Q: How does the starting minibinder sit on its target, a MaoC family dehydratase?

Target: MRVIAGPADLAALAGTRLGASGFRTIEQRQIDAFAALTGDQQWIHTDAERAATGPFGVTIAHGMLTLSLGVALLAEVFRVDGANLVLHKGFDQVRFGVPVRCGSRVRLLADLTGVTPRARGFTEATLAVTMEIERRTRPAYTALARMLYQEAPACVR

Starting design: GSGNRFQQQVEHRDPKTGISYAGEATIIPNPNSSDPNDMIIIEIKYFVWDKKLERYVPAKVSEELKKILLAKLQELVKKGRHEPD

Structure prediction before any mutation:
Amino acid sequence: MRVIAGPADLAALAGTRLGASGFRTIEQRQIDAFAALTGDQQWIHTDAERAATGPFGVTIAHGMLTLSLGVALLAEVFRVDGANLVLHKGFDQVRFGVPVRCGSRVRLLADLTGVTPRARGFTEATLAVTMEIERRTRPAYTALARMLYQEAPACVR
Amino acid sequence: GSGNRFQQQVEHRDPKTGISYAGEATIIPNPNSSDPNDMIIIEIKYFVWDKKLERYVPAKVSEELKKILLAKLQELVKKGRHEPD
Repeated sequence: MRVIAGPADLAALAGTRLGASGFRTIEQRQIDAFAALTGDQQWIHTDAERAATGPFGVTIAHGMLTLSLGVALLAEVFRVDGANLVLHKGFDQVRFGVPVRCGSRVRLLADLTGVTPRARGFTEATLAVTMEIERRTRPAYTALARMLYQEAPACVR
Repeated sequence: GSGNRFQQQVEHRDPKTGISYAGEATIIPNPNSSDPNDMIIIEIKYFVWDKKLERYVPAKVSEELKKILLAKLQELVKKGRHEPD
């Protein structure tokens, strides 16, 4: 875990790798929960018997599940102290690659590719993120994550 | 377009050293065949397991290892085992 003292300190780290999360196992119970929550109940995600004879040989995680998990894993890579609030502005250039089979272990890598000052004490960080699958050479996805960090107000008057 | 490109990965652990290697193939339909299931390997990239990074990194591998990895890849391609690129 990298600790960054405040949003203003992000600019000095532009162009660097912030690190990687730990590995997390993707389990069927998580896939089922995501399917139930979102309503995406397609057999490739939820029907183990049919998936066993399907194109992937086992159930696979939803691409959107893995993208969403990346948010939690990003918090394992780095923390920005001194922020009043943090917003996910969005994702650009999301490309899904290797299907994430049930039982796979995944982790997130994050590179800080750009930092832009914004109004009202916000700093915008652009993060090139890669969701790796353990022992696979190609990722589950790549994306550009755009984060907004607002500087905390000064406590002293 | 790129829907005719596929990939496959195999691994081999050297029993003498315990070092793991991977071969990643790019696969296309055979342009000299009318059978849409007749696939050929057009490129192989080679990797070695980096224990510190816990990932495969690009590497040069011996000719013996290339033959082992190619044989494993050819077996999967023959069985129709490959993923969209």

A: Every structure and binding effect here is computed, not measured. The binder lays its strands against an arginine-rich target loop. Binder Q9 hydrogen-bonds to the loop's backbone, while binder E11, E83 and E24 form salt bridges with target R135, R136 and R138, respectively. Binder F47, W49 and Y56 rest against the loop, and binder R55 pairs with target E132 nearby.

Q: What does E24A do, on the binder's second strand?

A: Predicted affinity falls sharply. Binder E24 hydrogen-bonds to target T137 and pairs with target R138. Alanine can do neither, which probably explains why the variant has no reliable placement.

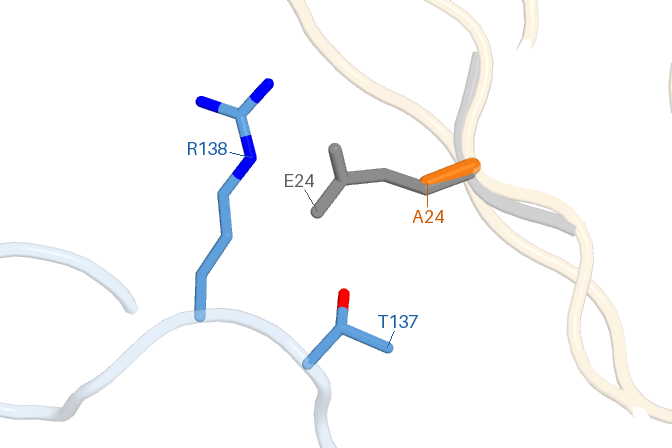
E24A laid onto the earlier pose beside target T137 and R138, with the old side chain gray, the new one orange and target residues blue. The close-ups each come from a single predicted structure, whose polar contacts are dashed; the description keeps to bonds found in a majority of the models.

Q: What about Q7R, S20G, F47L and R55K together?

A: They bring a large predicted loss, and the binding pose becomes uncertain. Binder R7 may repel target R138, and glycine cannot keep binder S20's hydrogen bond to target R135, but the trial isolates no single swap.

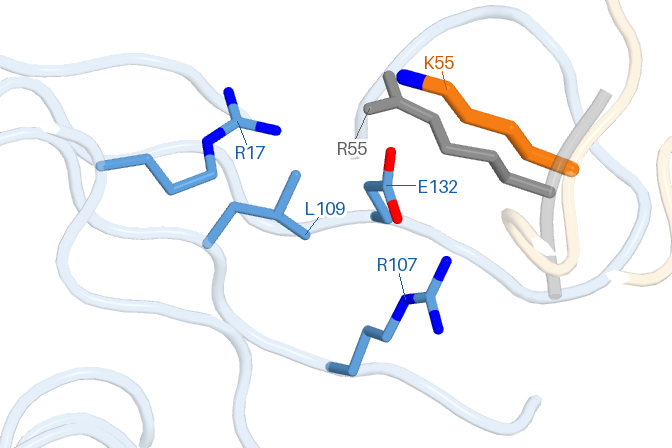
R55K with target R17, R107, L109 and E132.

Q: And E24D with L53Y?

A: The pair is predicted to strengthen binding and becomes the working design. Binder D24 keeps glutamate's bonds and adds packing against target T137, while binder T26 gains a hydrogen bond to target R138. The shorter acid may draw the loop closer, though either swap could contribute. Binder Y53, in a loop, keeps leucine's backbone hydrogen bond to target R107.

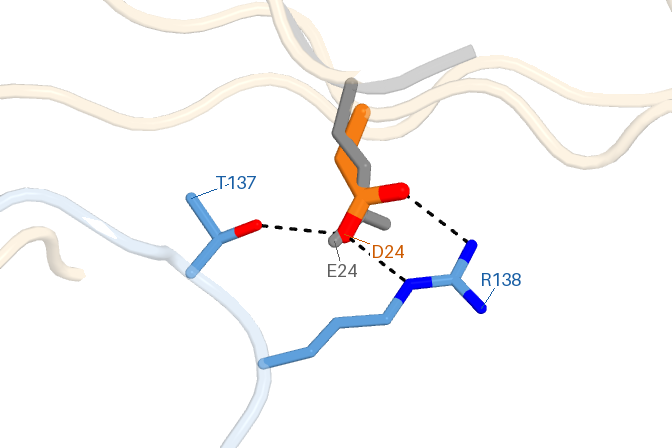
E24D with target T137 and R138.

Q: What happens with R55E, on the fourth strand?

A: It is predicted to destabilize the complex severely, leaving no dependable pose. Binder R55 sits near the positive target R17 and R107, yet forms a salt bridge with target E132. An acid would turn that bridge into repulsion, apparently outweighing any attraction to the arginines.

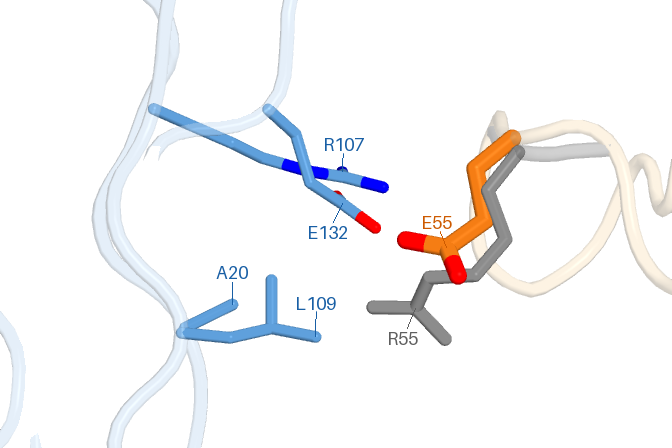
R55E laid onto the earlier pose, near target R107, L109 and E132.

Q: How do E11Y and Y56L fare?

A: Predicted affinity drops steeply, and the binder cannot be placed with confidence. Binder E11 pairs with target R135, while binder Y56 lies against target R135 and T137. Removing both charge and ring plausibly loosens the hold on that arginine.

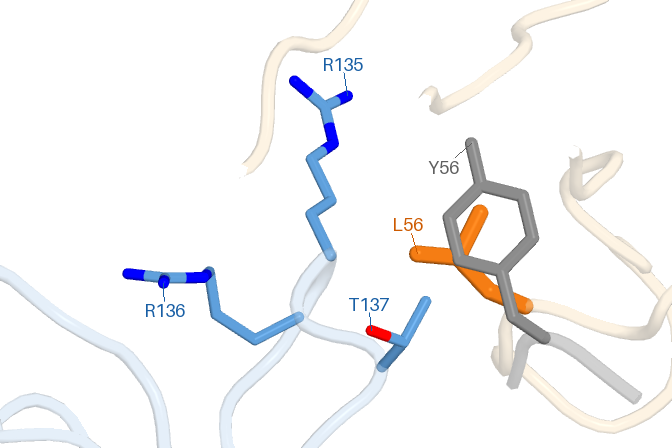
Y56L with target R135, R136 and T137.

Q: What about F47Y and D85N?

A: Predicted affinity is essentially unchanged, so neither is kept. On the third strand, either ring at binder position 47 rests on target T137. At the binder's tail, N85 trades a salt bridge with target R138 for a hydrogen bond, suggesting that this charge is dispensable.

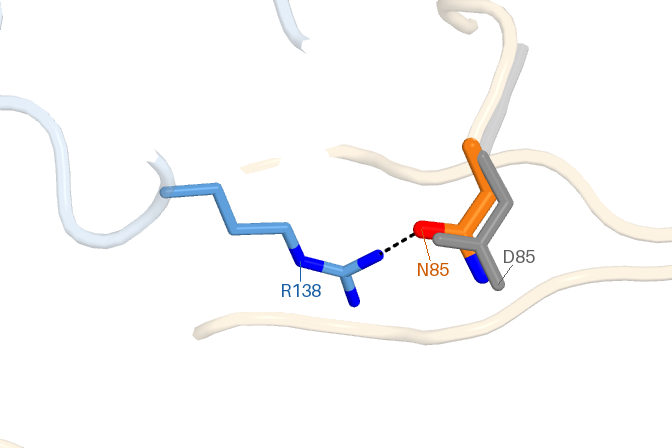
D85N with target R138.

Q: And Y56F alone, on the fourth strand?

A: This is a predicted gain, and it joins the working design. The ring still lies against target R135 and T137, but loses its hydrogen bond to that arginine. Elsewhere, binder Q7 gains a hydrogen bond to target R136, and binder E83 settles against target R101. The ring's packing seems to matter more than the hydroxyl, which may be costly to pull away from water.

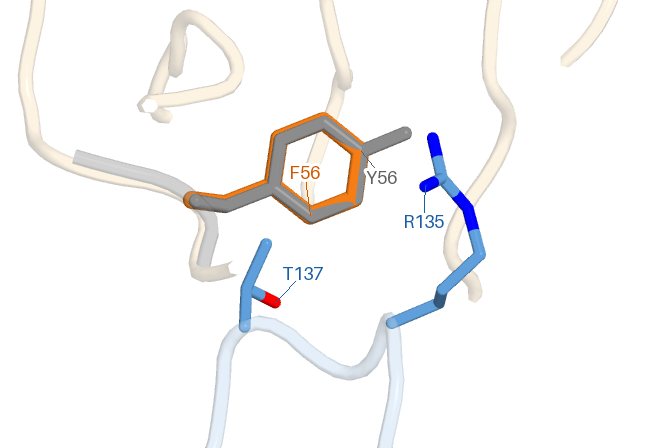
Y56F with target R135 and T137.

Q: What do E54K and R55L do?

A: They are predicted to weaken binding. Binder K54 retains the backbone hydrogen bond to target R107 but brings positive charge toward it. Binder L55 gives up the salt bridge to target E132 and only grazes the surface. Either change could be responsible.

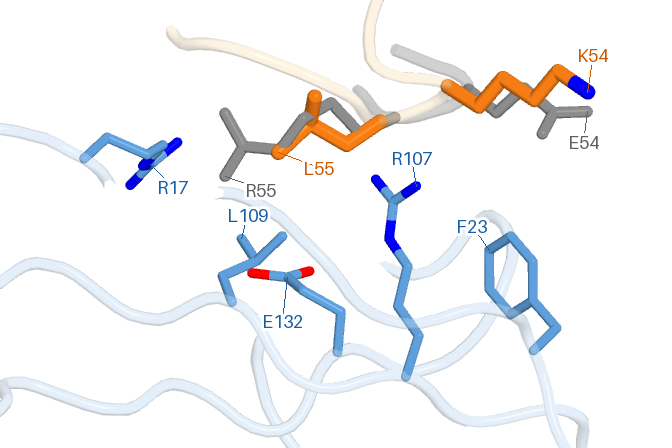
R55L and E54K with target F23, R107, L109 and E132.

Q: How about Q7M with W49Y?

A: Predicted affinity rises, and both carry forward. On the first strand, binder M7 loses glutamine's hydrogen bond to target R136 but now touches target V98 as well as R138, a plausible fit for a flexible nonpolar chain. Binder Y49 meets target R135 as tryptophan does, and binder A25 gains a backbone hydrogen bond to target R138. The swaps' contributions cannot be separated.

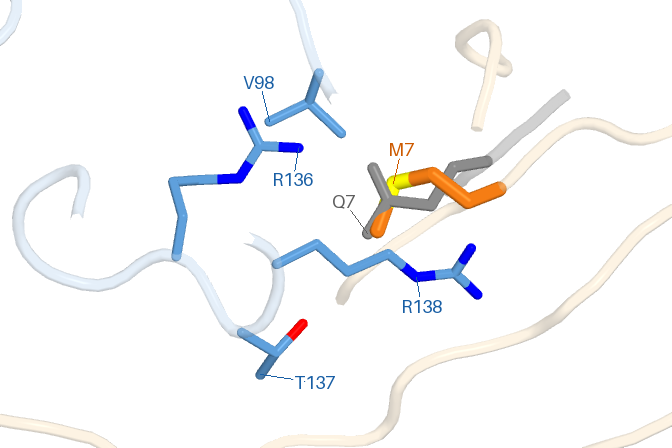
Q7M with target V98, R136, T137 and R138.

Q: What if F47Y comes with H82F?

A: The result is a predicted loss. Binder Y47 still meets target T137, and binder position 82 has no lasting contact before or after. Binder P84 loses its packing against target F56, so the tail may shift.

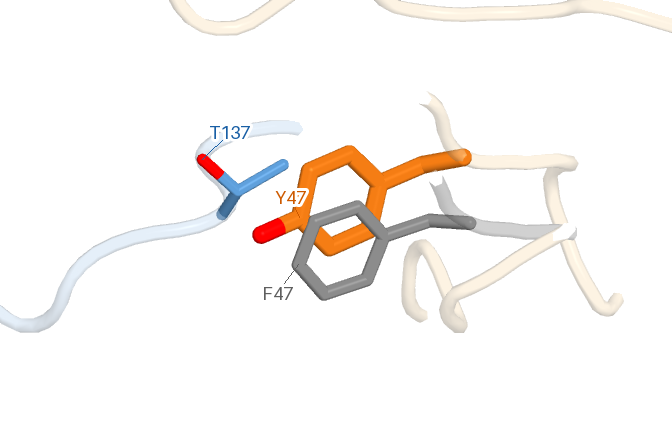
F47Y with target T137.

Q: And R5E, in the binder's opening loop?

A: Predicted binding stays about level, and the swap is not kept. Neither side chain steadily reaches the target, although binder A25 loses its backbone bond to target R138.

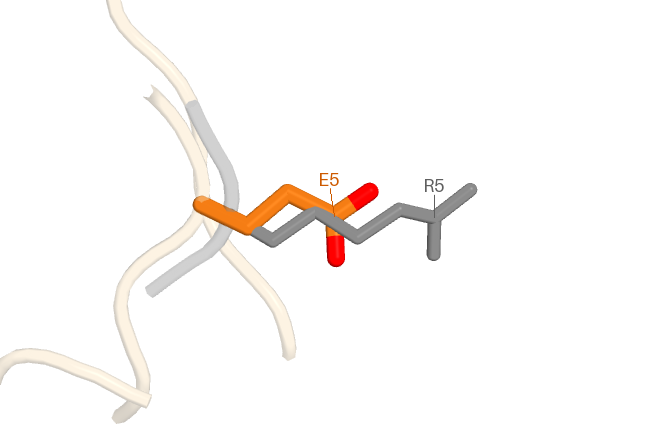
R5E, with no target residue close enough to draw.

Q: What comes of E11D, A25I, F47D and E54D?

A: Together they are predicted to weaken binding greatly, and no trustworthy pose emerges. Shorter acids might strain binder E11's bridge to target R135 and binder E54's packing against target F23. F47D also removes a ring from beside target T137, and A25I adds bulk. The cause remains unresolved.

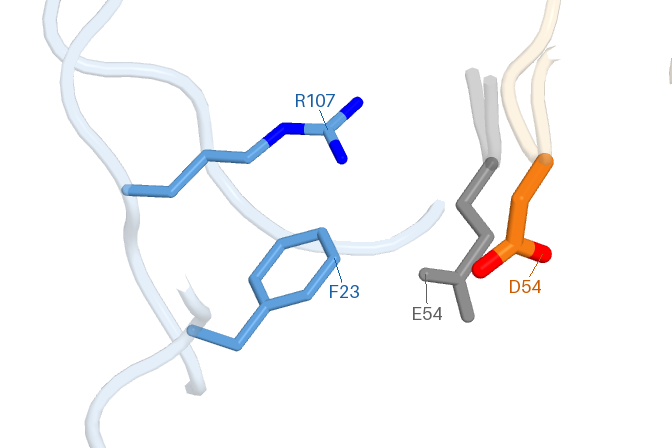
E54D laid onto the earlier pose, near target F23 and R107.

Q: What does Q8T do, on the first strand?

A: It makes little predicted difference, so the working design stands. Neither residue holds a target contact. Elsewhere, binder E83 picks up packing against target P99, while binder A25's bond to target R138 disappears.

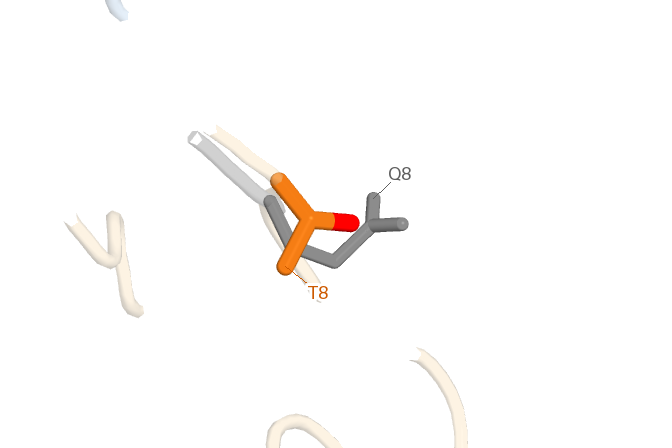
Q8T, with no target residue close enough to draw.

Q: How do F6Y, F47Y, R55K and D85T fare?

A: They are predicted to stabilize the complex, and all enter the working design. Binder K55 keeps the bridge to target E132 and stays near target R107, but no longer crowds target R17, perhaps easing repulsion. Binder Y47 still rests on target T137, binder Y6 makes no lasting contact, and binder T85 gives up the bridge to target R138. No swap can be credited alone.

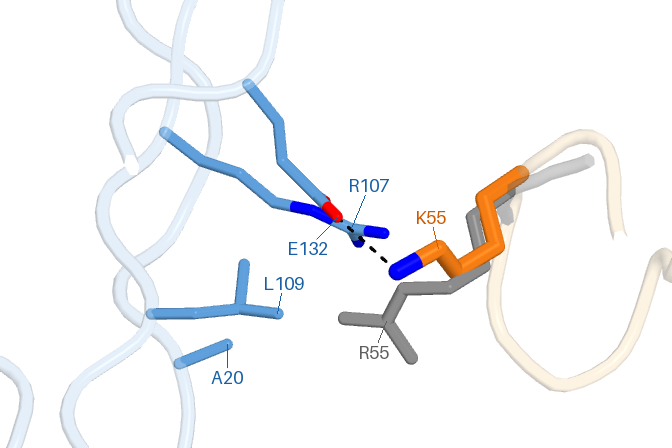
R55K with target A20, R107, L109 and E132.

Q: And Q9V with E54Q?

A: Predicted affinity falls a long way. Binder Q9 hydrogen-bonds along target R135, R136 and T137, whereas valine merely leans on target R136. Binder Q54 keeps glutamate's contacts, so the lost hydrogen bonds are the likelier cause.

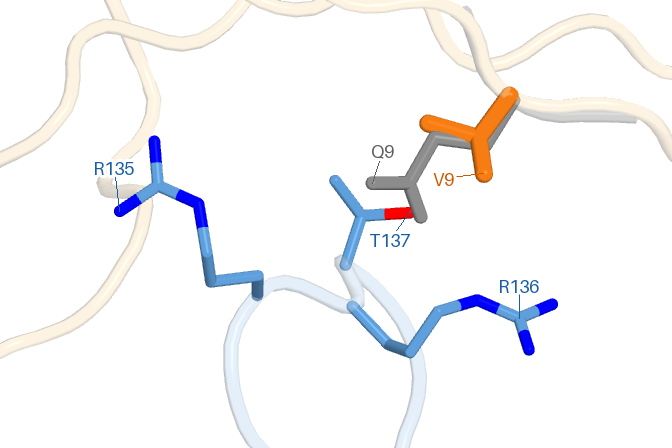
Q9V with target R135, R136 and T137.

Q: Which design is best overall?

A: The one carrying F6Y, Q7M, E24D, F47Y, W49Y, L53Y, R55K, Y56F and D85T. It shows a large predicted gain over the start, with a confidently modelled interface.

Final design: GSGNRYMQQVEHRDPKTGISYAGDATIIPNPNSSDPNDMIIIEIKYYVYDKKYEKFVPAKVSEELKKILLAKLQELVKKGRHEPT

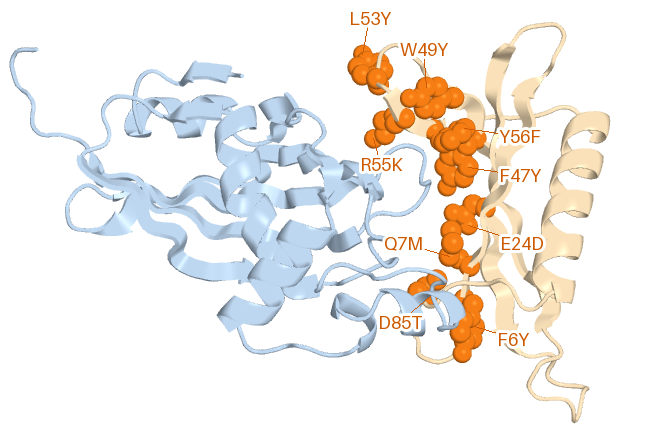
The whole final complex, target pale blue and binder pale orange, with side chains that differ from the start as orange spheres.

Q: What does this target want from a binder?

A: The predictions favor surrounding the target loop from R135 to R138 with acids, hydrogen bonds and rings. On the binder, that means glutamine at 9, an acid at 24, phenylalanine at 56, and a positive side chain at 55 facing target E132. Binder E11, E83, M7 and aromatics at 47 and 49 support this arrangement, though their individual value is untested.

The predictions argue most clearly against stripping the acid from binder position 24 or reversing the charge at 55. Combined swaps also caution against a nonpolar residue at binder position 9 and against losing the rings at 47 or 56.